Edits to a minibinder against a Nocardia LysR substrate-binding domain

The target is a LysR substrate-binding domain-containing protein from Nocardia.

Target sequence: MRHQPTALGWVETEVSDAPMWDRAQVRRLARHLGYVVVWPEPSVIPLVDQVRAADVDVVITPSPGHLSPLVLNAVLYVAEIETCSPRLSFARWTALREGVFA

Starting binder sequence: HEEEEEEEEFLKEAEKLIEEVKEELERASRKVEEAKEPQTISKTVRVSRRLTPEQALLLQAIVEVVEKYASPGITVKFEFIIV

All structures and binding outcomes described here are computed predictions, not measurements.

The first design changes binder leucine 59 to arginine, in the second helix, and glutamate 79 to aspartate, in the second strand. The pair is predicted to diminish binding sharply. Leu59 lies against the target's Leu72, Asn73, Leu76, Phe90 and Trp93, whereas arginine keeps only Leu76 and a hydrogen bond to Asn73. Position 79 touches target Ala91 either way. A charge in this largely nonpolar patch is the likelier cause, although the edits are not separated. The starting binder remains the current lead.

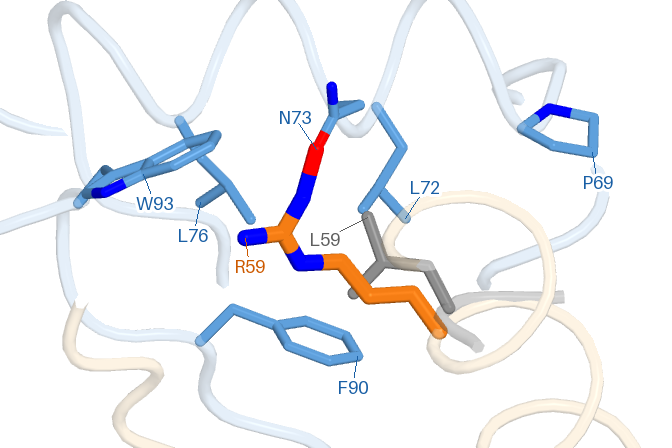
Leucine 59 to arginine near target Leu72, Asn73, Leu76, Phe90 and Trp93, with the old side chain gray, the new one orange and target residues blue. Only one of the repeated predictions is pictured each time, with dashes for its possible hydrogen bonds; only those that persist from model to model count as bonds in the text.

Changing alanine 56 to phenylalanine, in the binder's second helix, is predicted to diminish binding. Alanine sits against target Pro69 and Leu70; the ring keeps Leu70 and reaches Asn73 but leaves Pro69. The site may be too shallow for so large a group, and the edit is dropped.

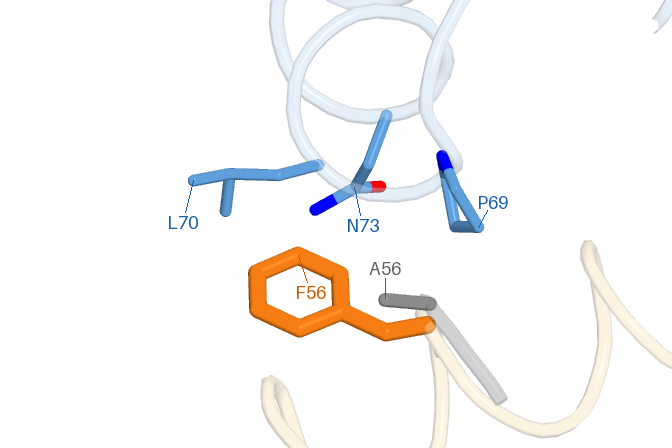
Alanine 56 to phenylalanine beside target Pro69, Leu70 and Asn73.

Further along that helix, valine 63 to threonine leaves predicted binding about the same. Threonine has nearly the shape of valine and meets the same target residues, Pro64 and Phe90, which may explain why its hydroxyl is tolerated. The current lead is unchanged.

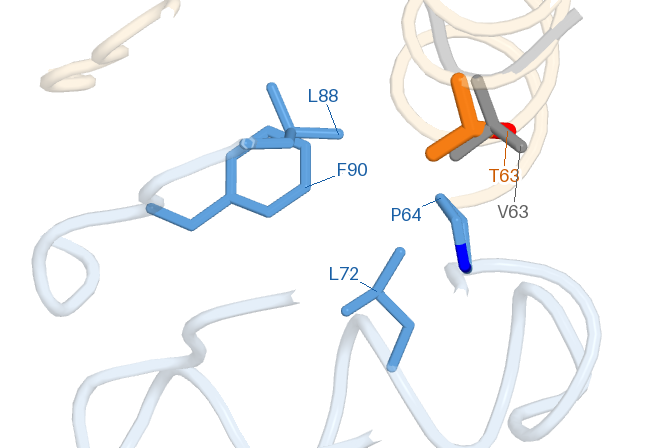
Valine 63 to threonine with target Pro64, Leu72, Leu88 and Phe90.

The next design combines lysine 77 to arginine and phenylalanine 78 to tryptophan in the binder's second strand. Together they are predicted to diminish binding. Arg77 adds a salt bridge to target Glu80 and a hydrogen bond to Ser89. Trp78 preserves the backbone hydrogen bonds to target Ser89 and Ala91 and still meets Phe90, but loses Leu88, while binder Leu59 parts from target Trp93. The larger ring may disturb the nonpolar fit more than the polar gains can repay. Neither edit is kept.

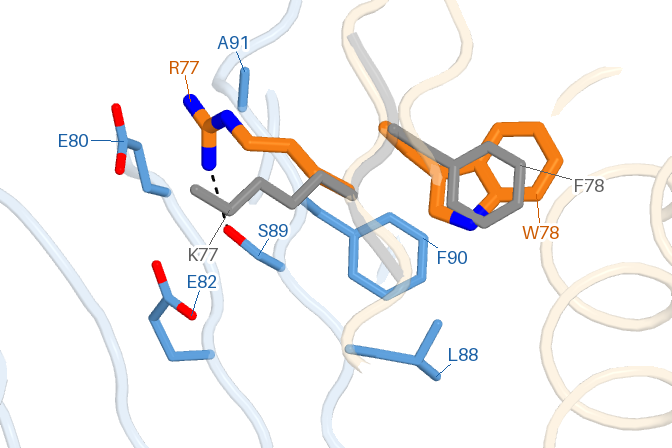
Lysine 77 to arginine and phenylalanine 78 to tryptophan near target Glu80, Leu88, Ser89, Phe90 and Ala91.

Alanine 56 to proline, in the helix, together with phenylalanine 80 to leucine, in the strand, is predicted to boost binding. The compact proline ring retains target Pro69 and Leu70 and adds Asn73. Leu80 gives up target Phe90, stays against Trp93 and gains a backbone hydrogen bond to Thr94, while binder Arg49 bonds to the backbone of target Leu96. A snugger helix or a better seated strand could account for the gain. Both edits enter the current lead.

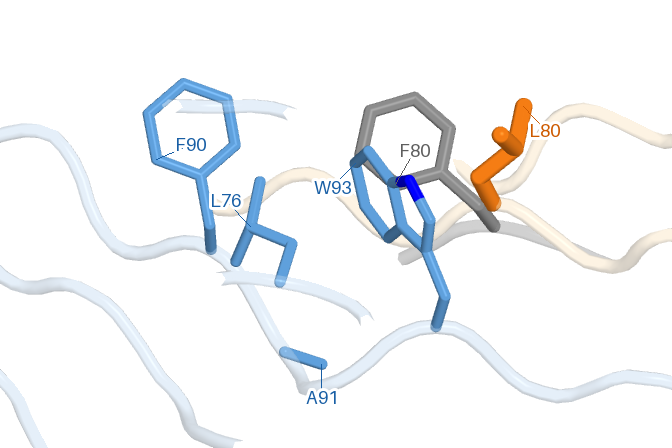
Phenylalanine 80 to leucine among target Leu76, Phe90, Ala91 and Trp93.

Valine 76 to tryptophan and leucine 80 to threonine, both in the binder's second strand, are predicted to diminish binding greatly. Trp76 keeps valine's contact with target Leu88 and its backbone bonds to Arg87 and Ser89. Thr80 still meets target Trp93 and adds hydrogen bonds to the backbone of Ala91 and Arg92, although binder Phe78 loses Trp93. These contacts hardly explain so large a loss; crowding at 76 or less nonpolar surface at 80 may contribute. Both edits are discarded.

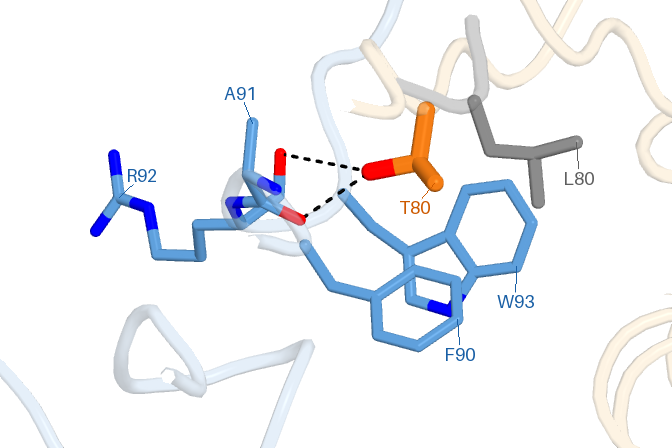
Leucine 80 to threonine beside target Phe90, Ala91, Arg92 and Trp93.

With valine 63 to isoleucine, in the binder's helix, predicted binding is essentially unchanged. Valine touches target Pro64 in the current lead, and the longer isoleucine also reaches Phe90. Since threonine is likewise neutral, the position seems to accept various small branched side chains. Val63 stays.

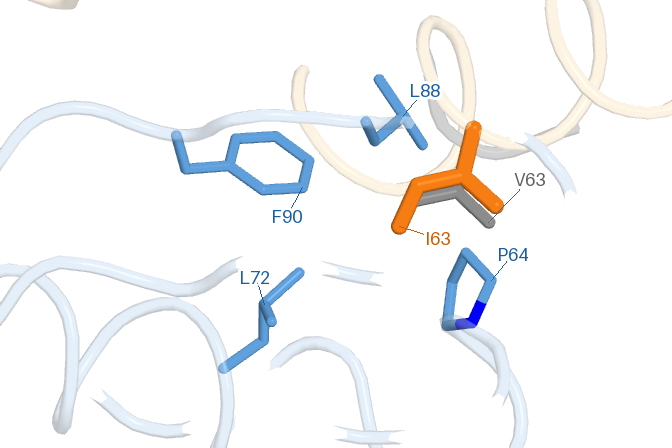
Valine 63 to isoleucine with target Pro64, Leu72, Leu88 and Phe90.

Another design pairs proline 56 to asparagine, in the helix, with isoleucine 81 to glutamine, in the strand. Binding is predicted to diminish. Asn56 trades proline's fit against target Pro69, Leu70 and Asn73 for a hydrogen bond to Asn73. Gln81 leaves target Leu96 and only grazes Thr94, and binder Ile82 loses its backbone bond to Leu96. Either polar replacement could be responsible, and neither is carried forward.

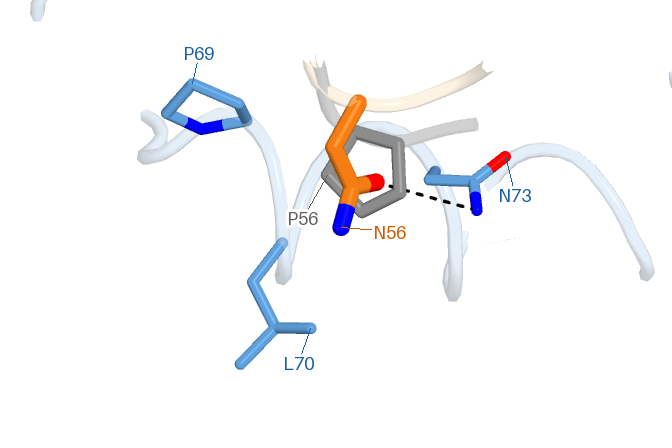
Proline 56 to asparagine near target Pro69, Leu70 and Asn73.

Glutamine 60 to methionine, in the helix, with leucine 80 to valine, in the strand, is predicted to diminish binding. Met60 rests against target Pro69 as glutamine does. Val80 lies along target Phe90, Ala91 and Arg92 instead of the Trp93 side chain, and its backbone bonds move from Thr94 to Ala91 and Trp93. Binder Leu59 also loses target Leu72 and Phe90. The strand appears to shift, possibly at the helix's expense. The current lead stands.

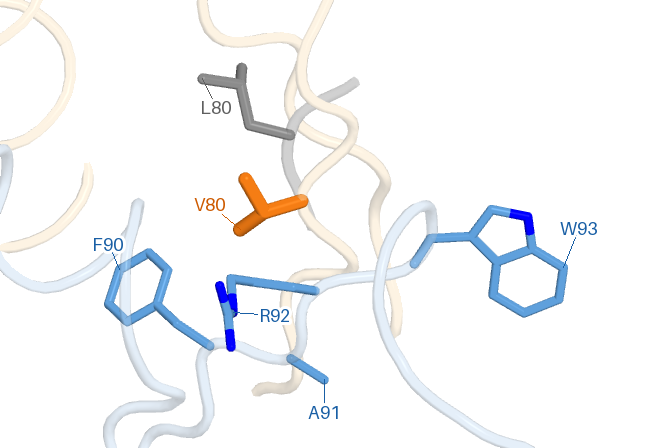
Leucine 80 to valine beside target Phe90, Ala91, Arg92 and Trp93.

The following design changes phenylalanine 78 to methionine and isoleucine 82 to tyrosine in the binder's second strand, with little effect on predicted binding. Met78 keeps target Phe90 but loses Trp93. Tyr82 retains target Tyr77, Trp93 and Ala95 and adds Thr94. Both positions preserve their backbone hydrogen bonds, so the edits may be individually harmless or may offset each other. They are not adopted.

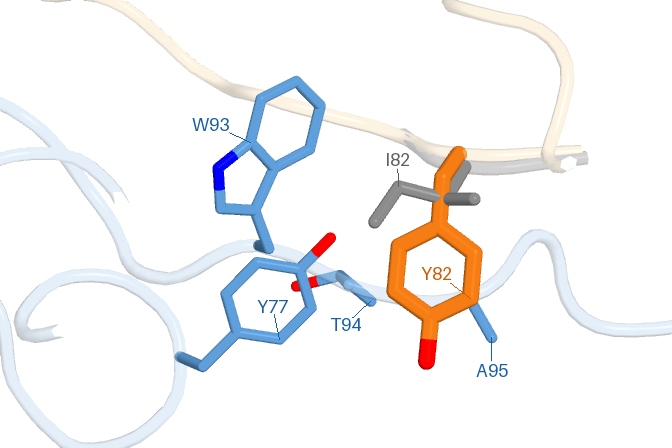
Isoleucine 82 to tyrosine with target Tyr77, Trp93, Thr94 and Ala95.

Made alone, leucine 80 to valine is predicted to diminish binding. Here valine keeps leucine's contact with target Trp93 and the backbone bond to Thr94. Nearby, binder Phe78 loses target Trp93 and binder Ile82 loses target Tyr77, though other contacts form at Leu88 and Phe90. Leucine's longer reach may fill this site better, which would also fit the earlier valine and threonine designs. Leu80 is retained.

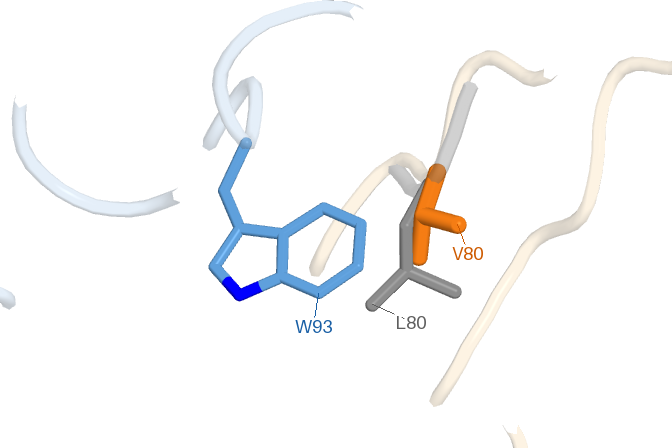
Leucine 80 to valine next to target Trp93.

Glutamine 55 to tyrosine, in the binder's second helix, is predicted to boost binding. Glutamine hydrogen bonds to target Asn73 and Tyr77; tyrosine forgoes these bonds and lies against Trp93. Binder Val47, in the first strand, also reaches Trp93, and binder Ile62 and Val63 regain target Phe90. Covering the target's aromatic rings appears to be worth more than the lost polar bonds. This design becomes the current lead.

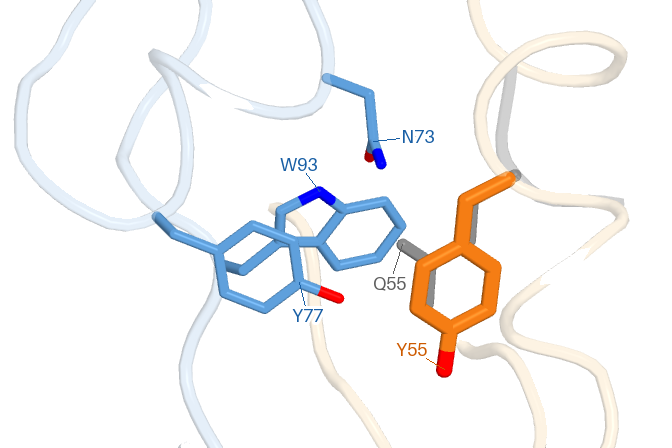
Glutamine 55 to tyrosine near target Asn73, Tyr77 and Trp93.

In a binder loop, arginine 49 to glutamine makes no appreciable difference to predicted binding. Arginine only brushes target Leu96 and Arg97 in the current lead, and glutamine has no lasting contact. The position seems peripheral, and the edit is set aside.

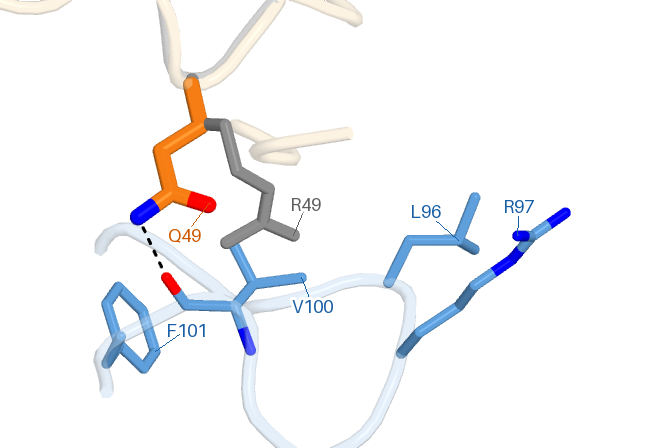
Arginine 49 to glutamine near target Leu96, Arg97, Val100 and Phe101.

Leucine 59 to valine, in the helix, and valine 83 to leucine, at the binder's C terminus, leave predicted binding about level. Val59 keeps target Leu72 but loses Asn73, Leu76, Phe90 and Trp93. Leu83 loosens its contact with target Leu96, and binder Pro56 loses target Pro69. The contacts do not explain why this costs so little, but comparison with the arginine design suggests that nonpolar character matters more than size at 59. Neither edit is kept.

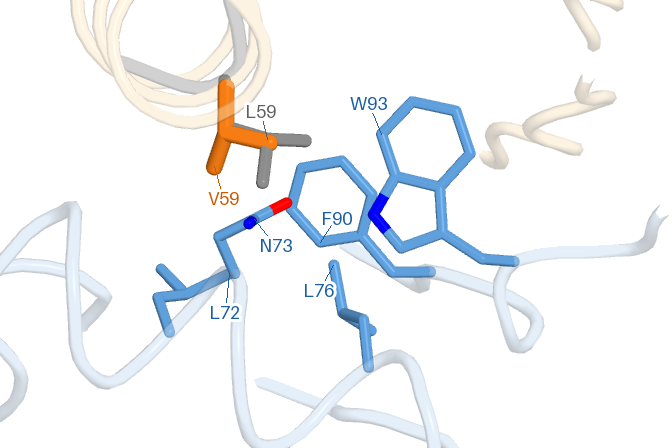
Leucine 59 to valine with target Leu72, Asn73, Leu76, Phe90 and Trp93.

Changing isoleucine 74 to phenylalanine, in the binder's second strand, is predicted to diminish binding severely. Both side chains make only glancing contact with target Arg87, so the interface offers no explanation. The ring might instead disrupt the binder's own packing. Ile74 stays.

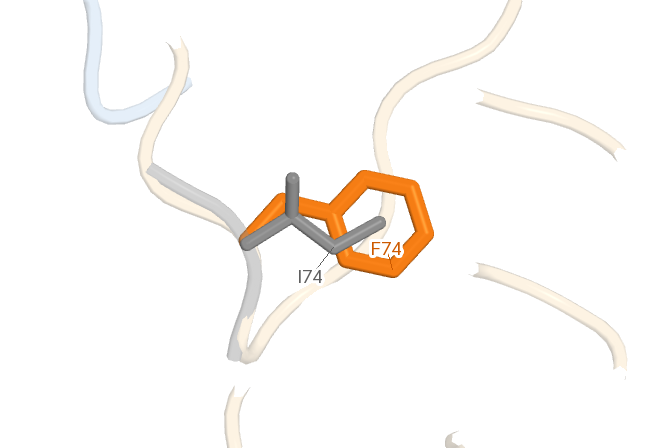
Isoleucine 74 to phenylalanine, with no target residue close enough to be drawn.

For isoleucine 81 to aspartate, in the same strand, predicted binding holds steady, and the current lead is unchanged. Aspartate rests against target Leu96 as isoleucine does. That a charge is tolerated here points to asparagine at 56 as the likelier problem in the earlier pair, although glutamine at 81 is never tested alone.

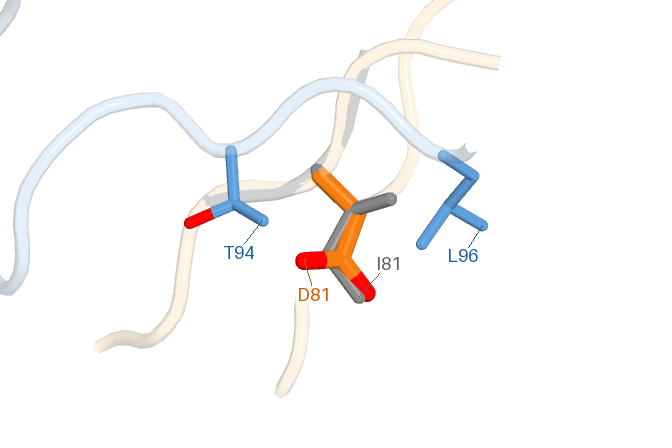
Isoleucine 81 to aspartate beside target Thr94 and Leu96.

The best design overall carries glutamine 55 to tyrosine, alanine 56 to proline and phenylalanine 80 to leucine. Together these are predicted to boost binding greatly over the start, and the interface is modelled with confidence.

Final binder sequence: HEEEEEEEEFLKEAEKLIEEVKEELERASRKVEEAKEPQTISKTVRVSRRLTPEYPLLLQAIVEVVEKYASPGITVKFELIIV

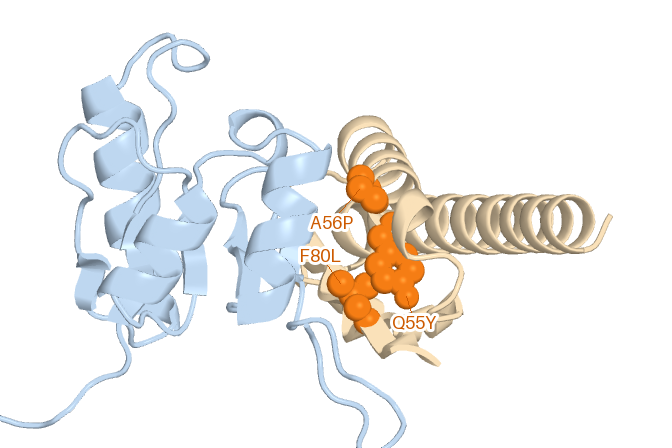
The whole final complex, with the target pale blue, the binder pale orange and the side chains that differ from the start as orange spheres.

The predictions favor a binder that pairs a strand with the target's backbone from Arg87 to Leu96, through binder positions 76, 78, 80 and 82, and lays a helix over the neighboring nonpolar surface. Around target Phe90 and Trp93, they favor tyrosine at binder position 55, leucine at 80 and a nonpolar side chain at 59, with phenylalanine or perhaps methionine at 78. Against target Pro69 and Leu70, they favor a compact residue at 56, with proline supported only alongside Leu80. Binder position 63 accepts valine, threonine or isoleucine, and 49 and 81 tolerate the polar replacements tried alone.

The predictions argue against phenylalanine at binder positions 56 and 74 and valine at 80. Arginine at 59, asparagine at 56, threonine at 80 and tryptophan at 76 or 78 are also suspect, though each appears only in a pair. Throughout, well-fitted nonpolar contact is predicted to serve this target better than added side-chain hydrogen bonds.